The target is the HicB family antitoxin of a toxin-antitoxin system from Chromatium okenii.

Target sequence: MNTMIYRGYTAHVEYDERDQILFGRVLGIKAIIGFHGETVAELRQDFENAIDFMIEDCHKNGKNPEQPVDGKIMLDVPPEVHGAVLVAVQTAGTSLNQWAAKEPLIYLMFSTLPF

Starting antibody Fv, numbered sequentially along each chain: VH: EVQLQESGPSLVKPSQTLSLTCSVTGDSMSGHLISWIRKFPGNKLEYMGYIYSEDFLFYHPSLKSRISITRDTSKNQYYLQLNSVTTEDTATYYCASKRFDVWGAGTTVTVSS VL: DIVLTQSPATLSVTPGDSVSLSCRASQSVDTRLHWYQQKSHESPRLLIKYASQLMSGIPSRFSGSGSGTDFTLSINSVETEDFGMYFCQQVYYRLYTFGGGTKLEIK

None of these binders was made or tested; their structures and binding effects are all predictions.

## VL L95P

What does proline do at VL position 95, in CDR-L3?

VL L95P is predicted to strengthen binding and becomes the baseline. Leucine rests against target F53, whereas proline only grazes it. The benefit may be indirect: VH S30 gains a backbone hydrogen bond to target R18, and VH R99 now bonds to target H36.

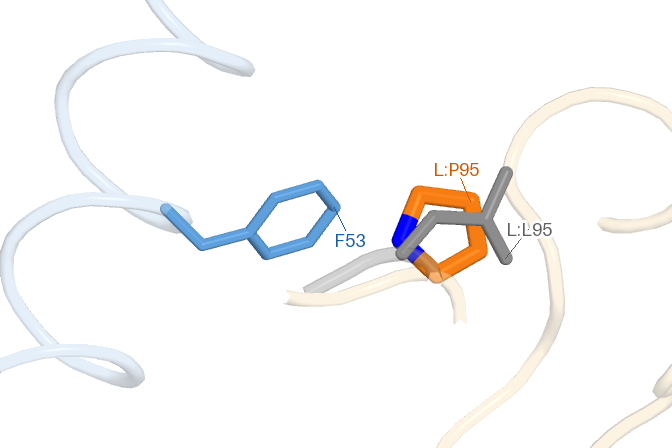
VL L95P beside target F53, with the old side chain gray, the new one orange and the target blue. Here and below, any dashes link polar atoms that lie close in one sampled model; the text goes by what most predictions agree on, which may be fewer bonds.

## VH R99L + VL P95H

What if both CDR3 loops change together?

VH R99L + VL P95H is predicted to weaken binding sharply, leaving no reliable pose. Leucine cannot reproduce arginine's hydrogen bond to target H36 or its salt bridges to E38 and E42. That is a plausible cause, though histidine near target F53 could contribute.

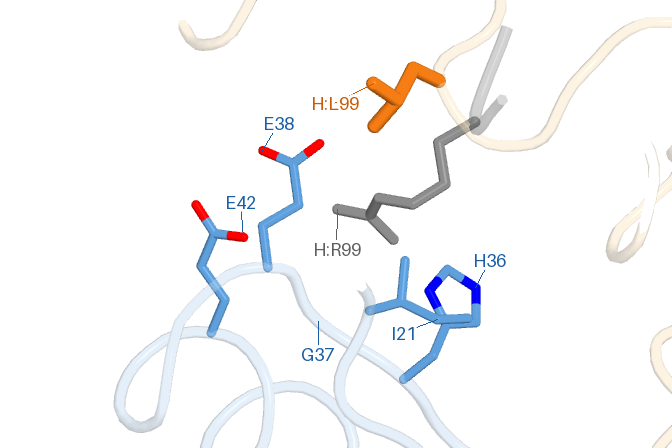
VH R99L with target H36, E38 and E42.

## VH Y52H

How does histidine compare with tyrosine in CDR-H2?

VH Y52H leaves predicted binding about the same, so the baseline stays. The smaller ring gives up a hydrogen bond to target R18 but still bonds to D16 and lies against F23, which may be all this position needs.

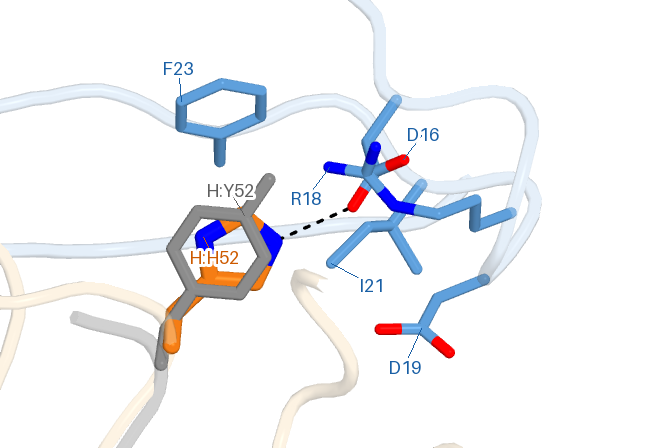
VH Y52H with target D16, R18 and F23.

## VH G31N + VH K98E

What follows from asparagine in CDR-H1 and a charge reversal in CDR-H3?

The pair is predicted to weaken binding and is dropped. Both original residues skim target R18 and D19. Asparagine adds little contact, while glutamate sits near target E38, suggesting repulsion, although neither mutation is tried alone.

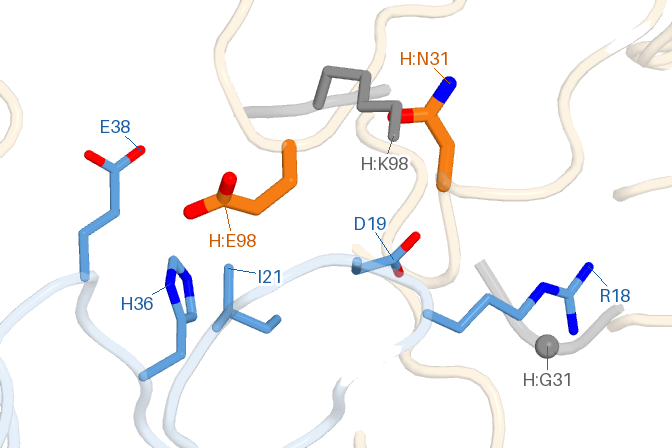
VH G31N + VH K98E with target R18, D19 and E38.

## VH S30V + VL R94T

How do two beta-branched residues fare in CDR-H1 and CDR-L3?

Much weaker binding is predicted for VH S30V + VL R94T, with no dependable pose. In the baseline, VL R94 forms a salt bridge with target D46, bonds to the G34 backbone and lies along A50 and F53. Threonine is probably too short for those roles, but the backbone bond from VH S30 to target R18 may also suffer.

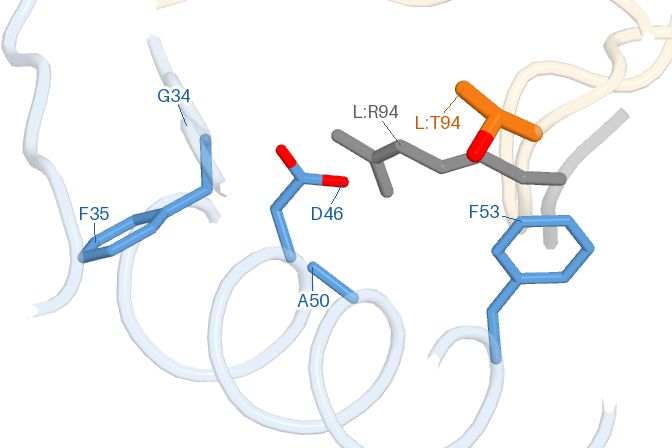
VL R94T, laid onto the baseline's pose, with target G34, D46, A50 and F53.

## VH F56V + VL R32K

What happens with smaller side chains in CDR-H2 and CDR-L1?

Together these mutations are predicted to strengthen binding, and both join the baseline. Phenylalanine covers target F23 and G34 through H36, while valine keeps only G34. Lysine trades arginine's salt bridge with target E42 for a hydrogen bond to Q45. New packing of VH Y52 against target I21 and VL Y93 against target E56 may help, but the contacts do not clearly explain the gain.

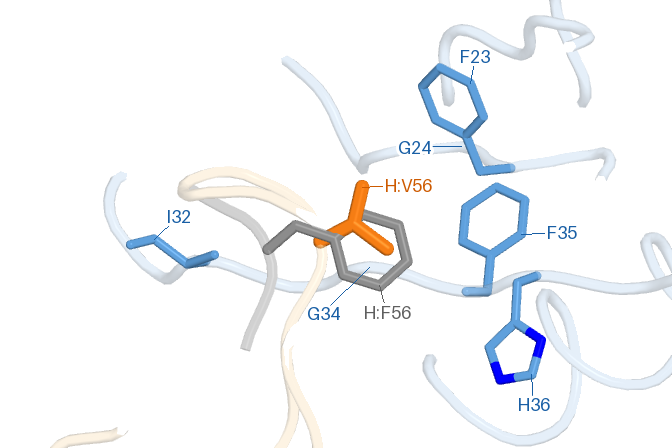
VH F56V with target F23, G34, F35 and H36.

## VL K32R + VL Y93S

What if arginine returns to CDR-L1 and serine enters CDR-L3?

This variant is predicted to weaken binding greatly. Tyrosine spans target N49, D52, F53 and E56, hydrogen bonding to the last two, whereas serine reaches only N49. Since arginine preserves the bond to target Q45, the missing ring is the likelier cause.

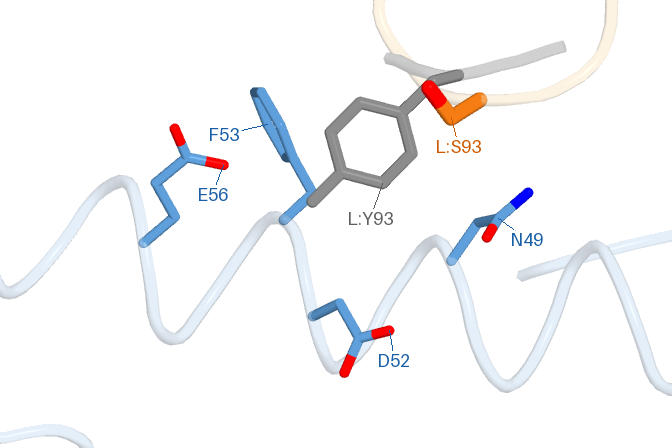
VL Y93S with target N49, D52, F53 and E56.

## VH S30G + VH E54Y

What do glycine and tyrosine do at the interface's edge?

Predicted binding weakens with VH S30G + VH E54Y. Glycine, like serine, only brushes target R18, and tyrosine loses glutamate's faint contact with target I32. Nearby, VH M29 leaves target R18 and VH V56 leaves target G34, so shifts in CDR-H1 and CDR-H2 may be responsible.

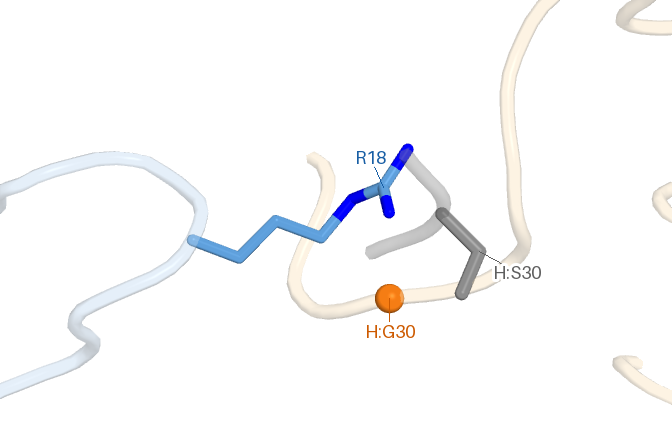
VH S30G beside target R18.

## VH H32N

Does it matter whether CDR-H1 position 32 holds histidine or asparagine?

VH H32N makes no clear difference to predicted binding and is not kept. Either residue merely grazes target D19, and VH M29 loses its packing against target R18 at no evident cost.

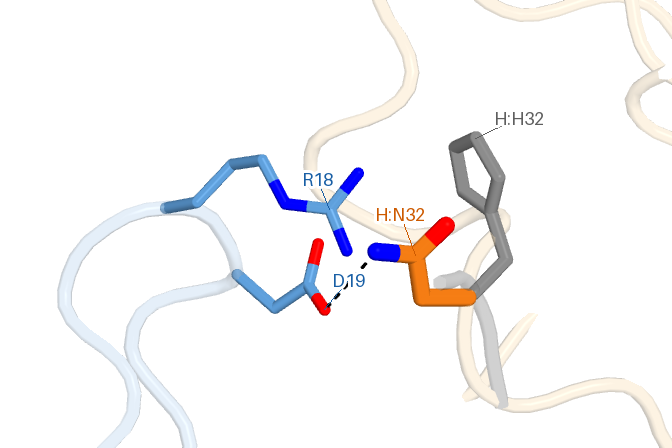
VH H32N with target R18 and D19.

## VH M29D + VH Y52H + VL K32R

How do two earlier mutations combine with aspartate in CDR-H1?

The trio is predicted to strengthen binding and becomes the baseline. Aspartate gives up most of methionine's contact with target R18 and D19, histidine holds target D16 and F23, and arginine adds packing against target E42 while still bonding to Q45. Elsewhere, VH L33 and VH Y50 gain hydrogen bonds to target D19 and G34, respectively, and VL K49 gains a salt bridge to target E38. No single mutation can take the credit.

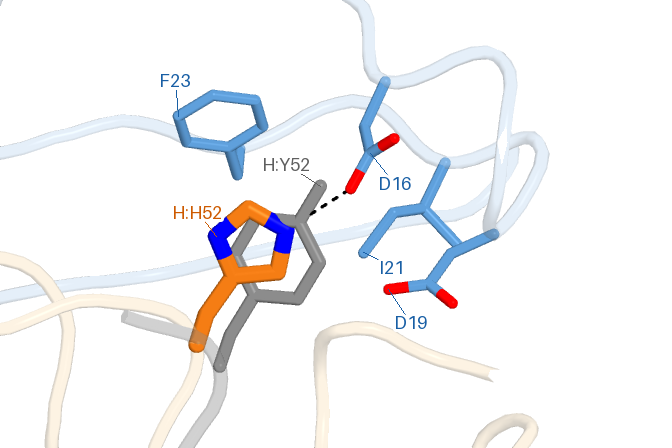
VH Y52H with target D16, I21 and F23.

## VH G31I

What does isoleucine do in place of glycine in CDR-H1?

VH G31I is predicted to weaken binding severely. Both residues hardly touch target D19, and the loss of VH H52's packing against target D16 seems too small an explanation. Glycine may permit a loop shape that isoleucine resists.

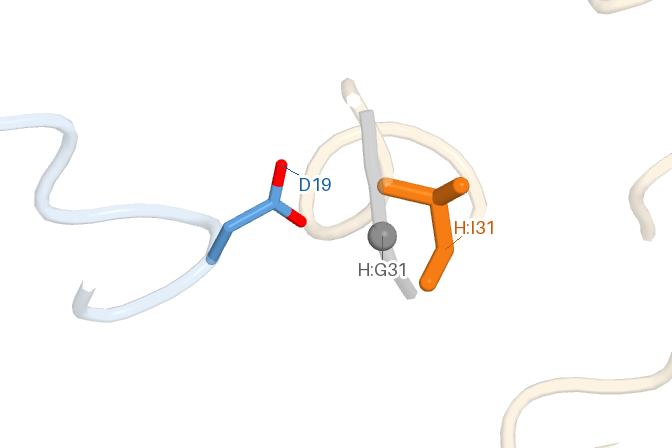
VH G31I beside target D19.

## VH G31I + VH H32N

And if that isoleucine has an asparagine neighbor?

This pair is also predicted to weaken binding, though less than VH G31I alone. Unlike histidine, asparagine hydrogen bonds to target D16 and R18, and through its backbone to D19. Those bonds may partly offset the cost of isoleucine, which still makes little contact.

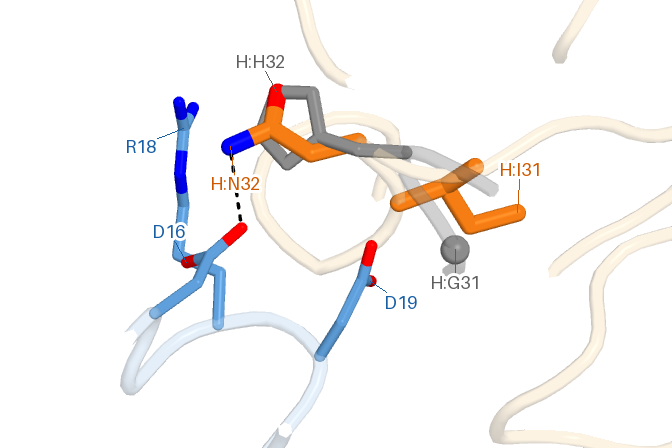
VH G31I + VH H32N with target D16, R18 and D19.

## VH D55E + VL V91T + VL Y93S

What comes of a longer acid in CDR-H2 and two small polar residues in CDR-L3?

The prediction is far weaker binding. Glutamate adds a salt bridge to target R25, and VL position 91 still has no steady contact. Serine bonds to target N49 but loses tyrosine's hold on D52, F53 and E56, again implicating the ring. VH F58 and VH R99 also lose target F53 and E38, respectively.

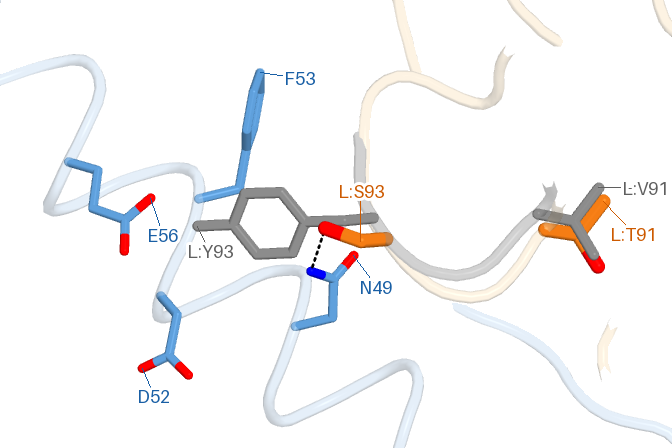
VL V91T + VL Y93S with target N49, D52, F53 and E56.

## VH H32N + VH D101Y + VL V91T

How does tyrosine in CDR-H3 behave alongside VH H32N and VL V91T?

Predicted binding is essentially unchanged, and the baseline stands. Asparagine bonds to target D16, R18 and D19, and tyrosine to target E38, where aspartate had no steady partner. VH F58 and VH R99 again lose target F53 and E38, perhaps canceling those gains. Those losses and VL V91T thus seem insufficient to explain the previous variant's steep decline.

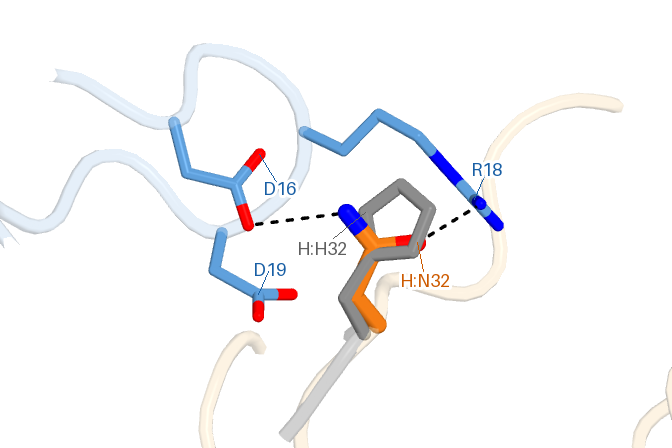
VH H32N with target D16, R18 and D19.

## VL D30H + VL P95N

What about histidine in CDR-L1 with asparagine in CDR-L3?

VL D30H + VL P95N is predicted to weaken binding substantially. Histidine loses aspartate's slight contact with target Q45, while asparagine touches target F53 more than proline does. VL K49 loses its salt bridge to target E38, and VL Y93 leaves target D52. Proline may matter for loop shape, though the two effects cannot be separated.

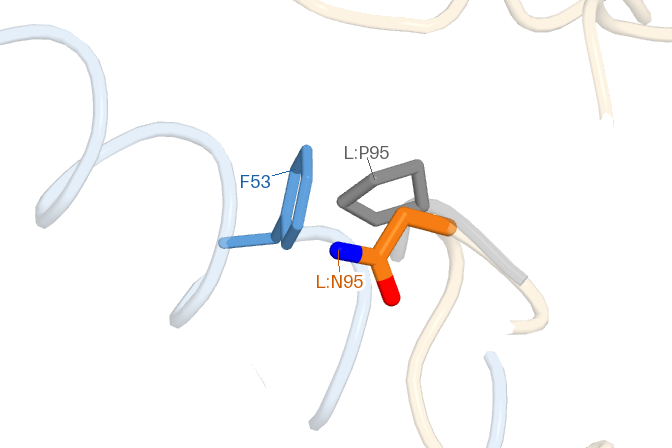
VL P95N beside target F53.

## The resulting design

Which variant leads overall?

It carries VH M29D + VH Y52H + VH F56V + VL L95P, with VL position 32 back at arginine. It is predicted to bind far better than the starting design, with moderate confidence in the modeled interface.

Final sequence: VH: EVQLQESGPSLVKPSQTLSLTCSVTGDSDSGHLISWIRKFPGNKLEYMGYIHSEDVLFYHPSLKSRISITRDTSKNQYYLQLNSVTTEDTATYYCASKRFDVWGAGTTVTVSS VL: DIVLTQSPATLSVTPGDSVSLSCRASQSVDTRLHWYQQKSHESPRLLIKYASQLMSGIPSRFSGSGSGTDFTLSINSVETEDFGMYFCQQVYYRPYTFGGGTKLEIK

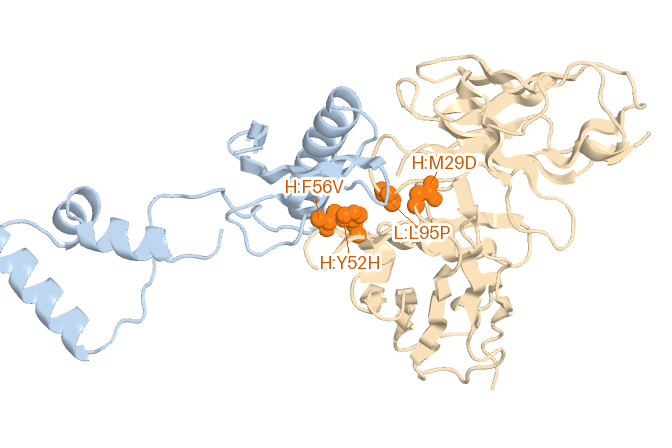
The final complex, with the target pale blue, the binder pale orange and side chains that differ from the start as orange spheres.

What does this target want from a binder?

The predictions favor a large aromatic hydrogen bond donor at VL Y93, against the target helix from N49 to E56. They also favor long, positive side chains facing the target's acids: VL R94 at target D46, and VH R99 at target E38 and E42. The evidence for all three comes from combined mutations. At VH position 52, either histidine or tyrosine offers a polar ring for target D16 and F23, and valine suffices at VH position 56.

Proline at VL position 95 and glycine at VH position 31 are favored despite scant contact, probably for loop shape. The predictions argue against replacing them, shortening the key tyrosine and arginines or, more tentatively, placing an acid at VH position 98 near target E38. Extra contacts alone do not reliably strengthen predicted binding.